Target, a DPH4 homolog from Nymphalidae: MDKLDTFVDYYEILQCERNSTDDDLKKSYQRLVLTFHPDKLEGYDHEENFHRIQRAWSVLRDPQKRRQYDAMLSCYESSDFILYNTVSLSDMNFDSTESVYTYVCRCSGVYCLESSELISPKVIINCNECSFSILVNIPEDKFR

Starting nanobody binder, numbered sequentially along the chain: EVQLVESGGGLVQAGGSLRLSCVASGITLSSRIMAWYRQPPGNERDWVATIGQSQKYYADSVKGRFTVSRDNAKNTLYLQMNSLEPEDTATYYCWDFFSDIWGQGTLVTVSS

Folding the sequences together gives this model.
């Protein structure tokens, strides 16, 4: 799982329902590949969309991988995050050597936010030691 | 520091039972999404079971024979394995979704 992404909904990428048959998934994959194939058109959006479609298909085409993915998706969507606190980015300590912001958790663990993750006005990060999370407010002049 | 330590593996005859444990330190396991995986000798790591807040899911090959559970007071994840078959021979790992941390594994050998 890519730690920089929110949990990706592969069914949404393939424009299919969660209960789609293997045949429905294949048909949608084939249609999307023809639409976004790099040999047909050049462009960043086409190439990136093609890779997202390929990744979703590589998981959902394999019955065992699909069952594993569906289990994780169901658990993720049903989980309650324990939001401990809301903090400003200015309340966090900055480690200039590693380019990360840190905040000490009540459990003595740490919340870490890499400078590359300043991509939205609000980010939820998890403690590295417990199941608590914090919401980090990122000032307008810090995110891009 | 987050650590997951598996134990309870060993040699067992086909038809037997084992209970694997995964003791966590540095995190509290309650409500976390966790899973068991296994790696048969010379093969890739395969998914076995996932436990969420209240949900449990199993691979088809173990459904009805294996049960995943959690003891919050002991901060421990379990895998109860019944009706073991030689095909269940593998190193078993526990995994935490949020931290993406794996244990070091515990070997289960099922003899015919």
């Amino acid at each position: 799982m890519d730690k920089l992404d929110t949990f990706v909904d592969y069914y949404e990428i393939l424009q299919c329902e969660r209960n789609s048959t293997d045949d429905d998934l294949k048909k949608s994959y084939q249609r999307l590949v023809l639409t976004f194939h790099p040999d047909k058109l050049e462009g960043y959006d086409h190439e990136e969309n093609f890779h997202r479609i390929q990744r979703a298909w590589s998981v959902l085409r394999d019955p065992q991988k699909r069952r594993q993915y569906d289990a994780m998706l169901s658990c993720y969507e049903s989980s309650d995050f324990i939001l401990y606190n809301t903090v400003s980015l200015s309340d966090m300590n900055f480690d200039s050597t590693e380019s990360v912001y840190t905040y000490v958790c009540r459990c003595s663990g740490v919340y870490c936010l890499e400078s590359s993750e300043l991509i939205s006005p609000k980010v939820i990060i998890n403690c590295n030691e417990c199941s608590f999370s914090i919401l980090v407010n990122i000032p307008e002049d810090k995110f891009r | 520091e987050v650590q997951l330590v598996e134990s309870g593996g060993g040699l067992v005859q086909a038809g037997g039972s084992l209970r694997l444990s995964c003791v966590a330190s540095g995190i509290t396991l309650s409500s976390r999404i966790m899973a068991w995986y296994r790696q048969p000798p010379g093969n890739e790591r395969d998914w076995v079971a996932t436990i969420g807040q209240s949900q449990k899911y199993y691979a088809d090959s173990v459904k009805g024979r294996f049960t995943v559970s959690r003891d919050n007071a002991k901060n421990t994840l379990y895998l109860q394995m019944n009706s073991l078959e030689p095909e269940d021979t593998a190193t078993y790992y526990c995994w935490d979704f949020f931290s993406d941390i794996w244990g070091q594994g515990t070997l289960v050998t099922v003899s015919s």

All structures and binding effects here are computed predictions rather than experimental measurements.

## Step 1

The binder receives lysine in place of Gly26, asparagine in place of Thr28, tyrosine in place of Arg32 and phenylalanine in place of Ile33, all in CDR1. The starting design has no reliable placement, so its contacts are unknown. With these mutations, recognition is predicted to deteriorate. The variant also lacks a reliable placement.

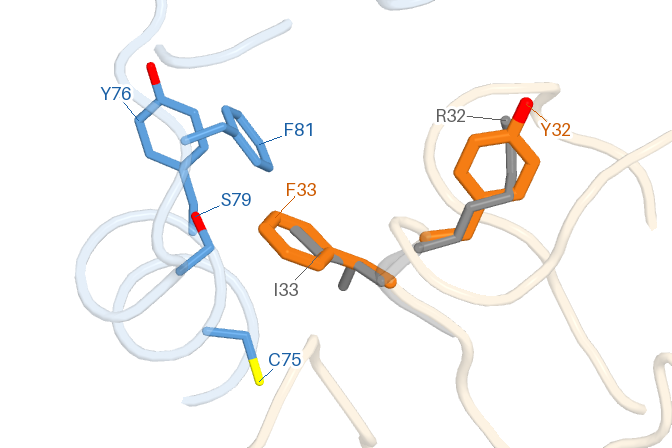
Binder Phe33 and Tyr32 with target Cys75, Tyr76 and Phe81 (old side chains gray, new orange, target blue). Only one of the repeated predictions is pictured each time, with dashes for its possible hydrogen bonds; some don't hold up in repeat predictions, and the text doesn't count them.

## Step 2

Proline goes in place of Ser30 (CDR1) and aspartate in place of Tyr57 (CDR2). Predicted binding is looser than for the running best, still the starting design. No dependable contacts emerge to explain this.

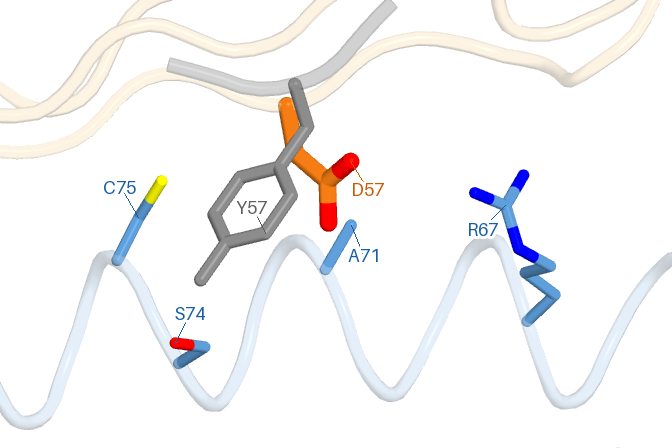
Binder Asp57 with target Arg67, Ala71 and Ser74.

## Step 3

This step puts histidine in place of Gln55 (CDR2) and methionine in place of Phe98 (CDR3). The pair is computed to be unfavorable for binding, and the docking remains uncertain.

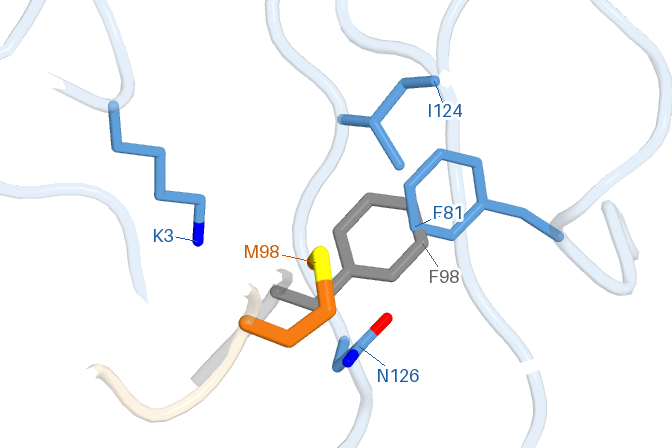
Binder Met98 with target Lys3, Phe81 and Ile124.

## Step 4

The mutations are tyrosine in place of Ile27, leucine in place of Ile33 and tyrosine in place of Phe98. They are expected to weaken binding. No trustworthy structure shows why.

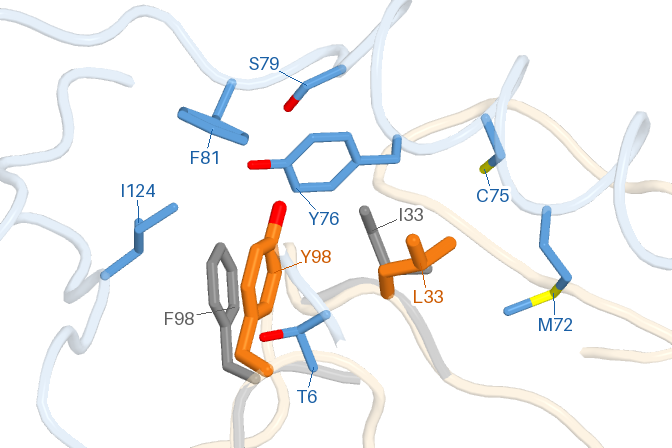
Binder Tyr98 and Leu33 with target Cys75, Tyr76 and Phe81.

## Step 5

Histidine goes in place of Tyr57 and methionine in place of Phe98. The modeled complex is stabilized, and this becomes the running best. A defined pose appears: His57 rests against target Ala71, and the Met98 backbone hydrogen-bonds to target Lys3. The smaller ring may fit better beside the target helix. Met98 did not suffice alongside His55 in step 3, but neither mutation is tested alone.

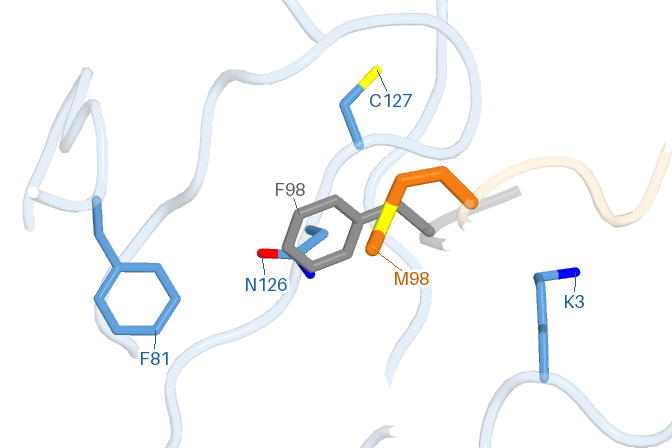
Binder Met98 with target Lys3, Phe81 and Asn126.

## Step 6

The binder takes lysine in place of Ser31, phenylalanine in place of Gln53 and leucine in place of Ser54. Ser31 has no lasting contact, Ser54 grazes target Ser78, and Gln53 lies against target Ser79 while hydrogen-bonding to the target's Asp80 backbone. Predicted recognition deteriorates sharply, and the defined pose is lost. Hydrophobic side chains may suit this polar loop poorly.

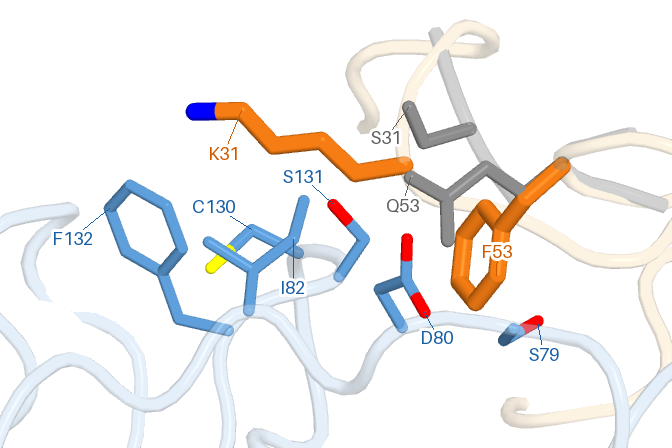
Binder Phe53 and Lys31 with target Ser79, Asp80 and Phe132.

## Step 7

Isoleucine goes in place of Gly52, which brushes target Cys75, and asparagine in place of Gln53, which bonds to the target backbone. Binding is predicted to be much looser, with no dependable pose. Isoleucine may crowd the helix, and the shorter amide may not reach its partner.

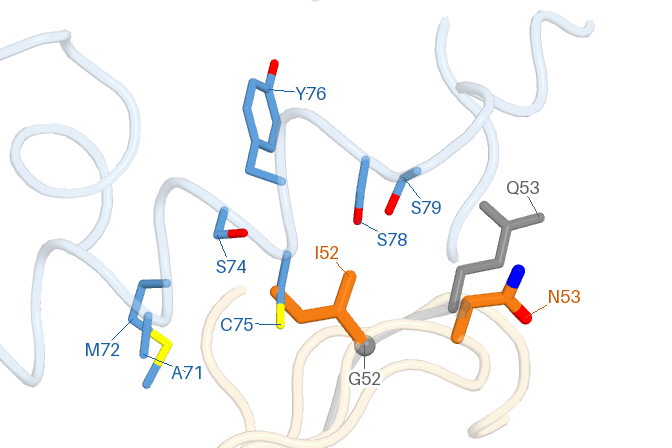
Binder Asn53 and Ile52 with target Cys75, Ser78 and Ser79.

## Step 8

This step puts arginine in place of Gly26, tyrosine in place of Ser31 and glutamate in place of Asp100, none of which holds a steady contact. The set is computed to favor binding and is carried forward. The binder shifts, Tyr31 meets target Phe81, and binder Gln53 gains a hydrogen bond to that residue's backbone. Aromatic packing is a plausible cause, since Arg26 and Glu100 remain unengaged.

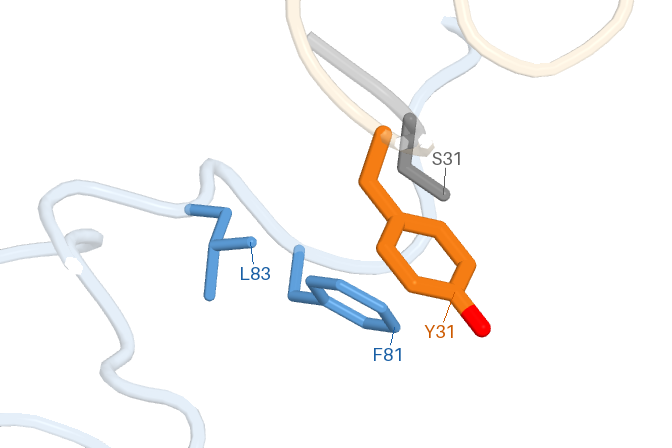
Binder Tyr31 with target Phe81 and Leu83.

## Step 9

Histidine goes in place of Ser54, which skims target Ser78, and tryptophan in place of Ser99, which has no stable partner. The pair is expected to improve binding and is kept. His54 packs against and hydrogen-bonds to target Asp80, while Trp99 lies against target Tyr84. Both larger rings probably reach surface that serine cannot.

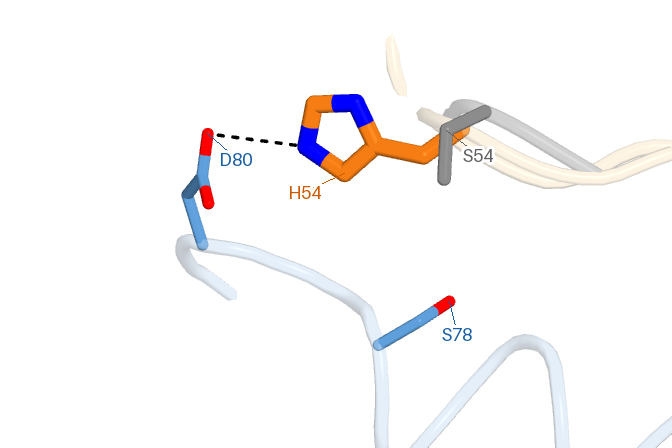
Binder His54 with target Ser78 and Asp80.

## Step 10

The mutations are aspartate in place of Gln55, leucine in place of Phe97, arginine in place of Met98 and threonine in place of Trp99. On the target, Gln55 hydrogen-bonds to Ser74 and touches Ser78; Phe97 contacts Phe7, Met72 and Tyr76; Met98 contacts Phe132; and Trp99 contacts Tyr84.

The modeled complex is destabilized. Asp55 bonds to both serines and Arg98 forms a salt bridge with target Glu117, but Leu97 retains only Phe7. The binder shifts, losing its hold on target Phe81, Tyr84 and Thr86. The new polar contacts apparently cannot repay the lost packing.

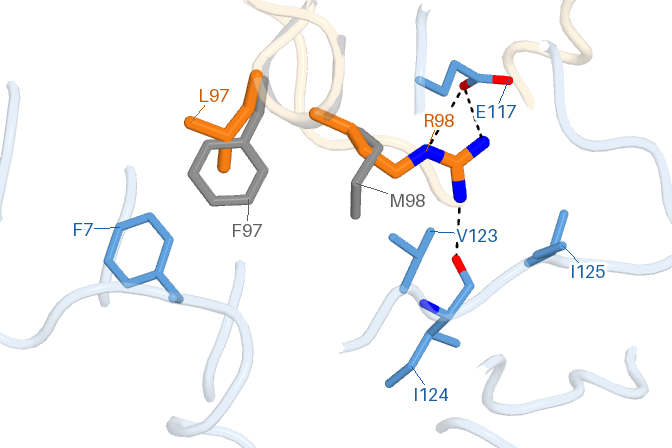
Binder Arg98 and Leu97 with target Phe7, Glu117 and Ile124.

## Step 11

Glycine goes in place of Tyr31, valine in place of Ile33 and tyrosine in place of Glu100. Tyr31 contacts target Phe81, Ile33 contacts target Cys75 and Tyr76, and Glu100 is unengaged. Predicted recognition deteriorates greatly, leaving no reliable pose. Trimming two packing side chains probably removes needed hydrophobic contact.

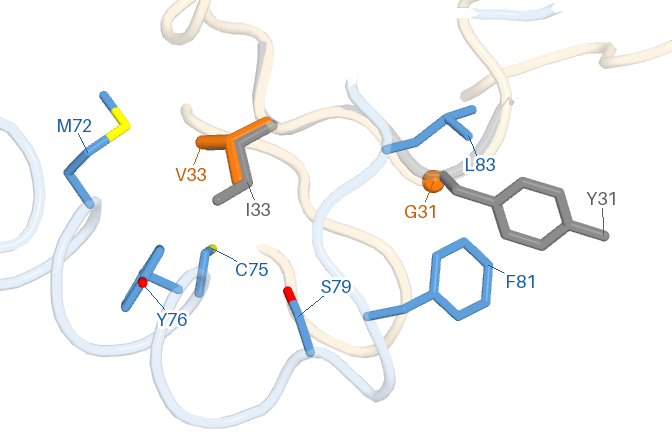
Binder Val33 and Gly31 with target Cys75, Tyr76 and Phe81.

## Step 12

The binder takes lysine in place of Arg32, leucine in place of Gly52 and arginine in place of His57. Arg32 hydrogen-bonds to the target backbone at Leu83 and Tyr84, Gly52 brushes target Cys75, and His57 rests on target Ala71. Computed binding is far looser, and the placement becomes uncertain. As in step 7, bulk at position 52 may obstruct the helix, and lysine may not reproduce arginine's bonds.

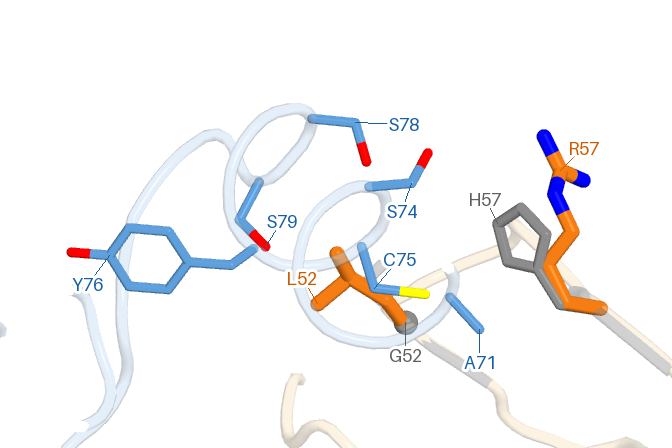
Binder Arg57 and Leu52 with target Ala71, Ser74 and Cys75.

## Step 13

This step puts isoleucine in place of the unengaged Leu29, serine in place of Tyr31, lysine in place of Gln55 and serine in place of Trp99. The last three contact target Phe81, Ser74 and Ser78, and Tyr84, respectively. The set is predicted to be unfavorable. Neither serine keeps its aromatic partner, and Lys55 retains only Ser78. The binder shifts, gaining hydrogen bonds elsewhere in CDR2 but losing those to target Leu83 and Thr86. Lost ring packing is again a likely contributor.

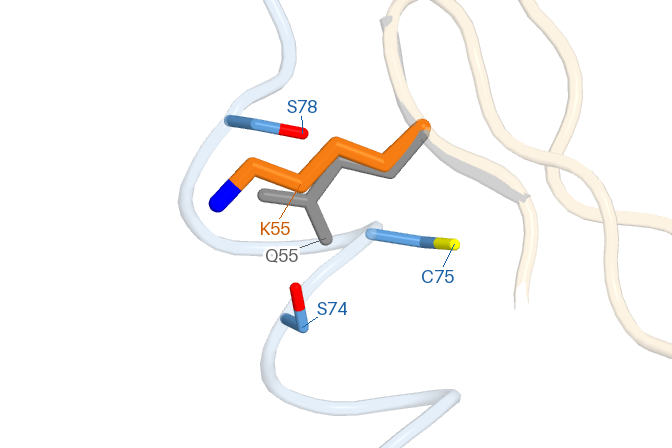
Binder Lys55 with target Ser74, Cys75 and Ser78.

## Step 14

Histidine goes in place of Gln55, which bonds to target Ser74, and alanine in place of the unengaged Glu100. Binding is expected to stay about the same, and the running best stands. Both new residues only graze the target, and binder His54 loses its packing against target Asp80. Binder His57 now bonds to Ser74, which may compensate.

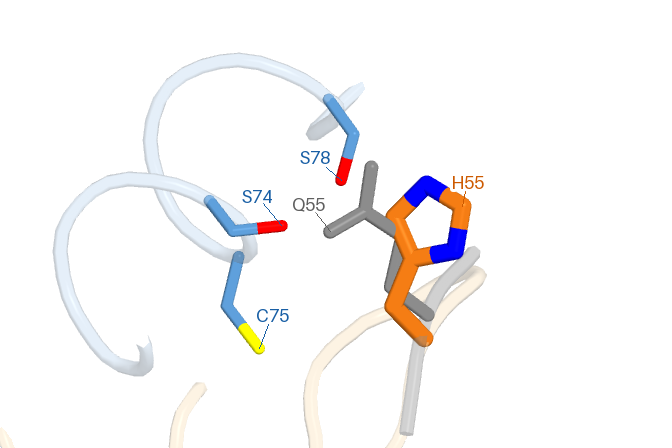
Binder His55 with target Ser74, Cys75 and Ser78.

## Step 15

The mutations are glycine in place of Arg26, isoleucine in place of Thr28, asparagine in place of Thr50 and isoleucine in place of Lys56. Arg26 skims target Asn85, Thr28 touches and hydrogen-bonds to target Thr86, Thr50 contacts target Met72, and Lys56 has no steady partner.

The modeled complex is stabilized, giving a new running best. Asn50 keeps Met72 and adds packing and a backbone hydrogen bond at target Ala71, a plausible source of the gain. Ile28 keeps the Thr86 contact without the bond, while Gly26 and Ile56 are unengaged.

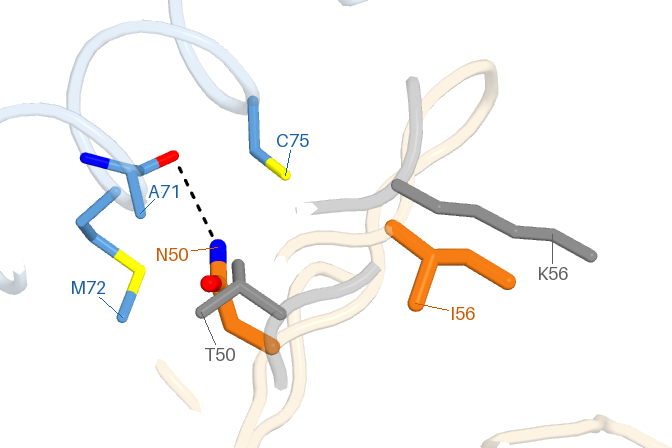
Binder Asn50 and Ile56 with target Ala71, Met72 and Cys75.

## Step 16

The binder takes lysine in place of Arg32, arginine in place of Ile33, phenylalanine in place of Gln55 and threonine in place of Glu100. The first three hold the target's Leu83–Tyr84 backbone, Cys75 and Tyr76, and Ser74 and Ser78, respectively; Glu100 grazes target Lys3. Predicted recognition deteriorates severely, with no dependable pose. A charge in the hydrophobic site of position 33 may be costly, as may lost hydrogen bonds.

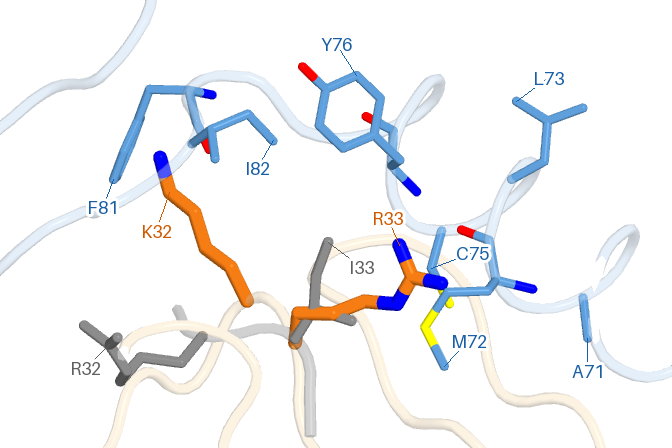
Binder Arg33 and Lys32 with target Cys75, Tyr76 and Phe81.

## What the target favors

The best design overall comes from step 15: EVQLVESGGGLVQAGGSLRLSCVASGIILSYRIMAWYRQPPGNERDWVANIGQHQIHYADSVKGRFTVSRDNAKNTLYLQMNSLEPEDTATYYCWDFMWEIWGQGTLVTVSS

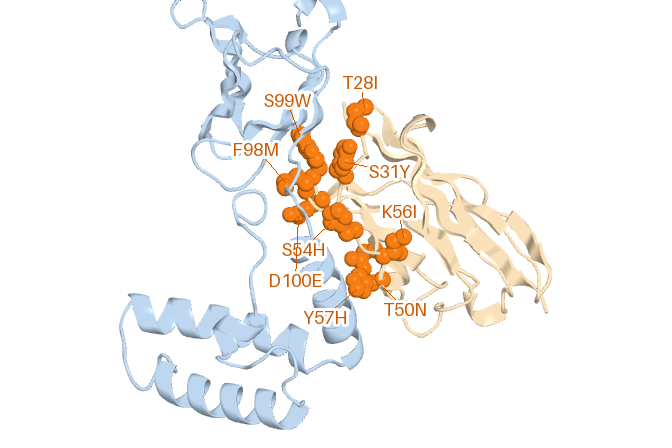
The final complex, with the target pale blue, the binder pale orange and side chains differing from the start as orange spheres.

Predicted binding is far better than at the start, with moderate confidence in the interface. Because mutations come in groups, individual preferences are inferences.

The predictions favor hydrophobic binder residues against the target's nonpolar side chains: Tyr31 on Phe81, Ile33 on Cys75 and Tyr76, Trp95 on Met72, Phe97 on Phe7, Met72 and Tyr76, Met98 on Tyr84 and Phe132, and Trp99 on Tyr84.

They also favor binder hydrogen-bond donors facing the target backbone: Arg32 at Leu83 and Tyr84, Asn50 at Ala71, and Gln53 at Asp80 and Phe81. Binder His54 bonds to target Asp80, and binder His57 rests on target Ala71. From the framework, Tyr37 and Trp47 meet target Gln68, and Asp60 forms a salt bridge with target Arg67.

Binder positions 26 and 100 appear more tolerant. The predictions argue against bulk at 52, smaller side chains at 31, 97 and 99, replacing Arg32, Ile33 or Gln53, and trading aromatic packing for polar contacts elsewhere.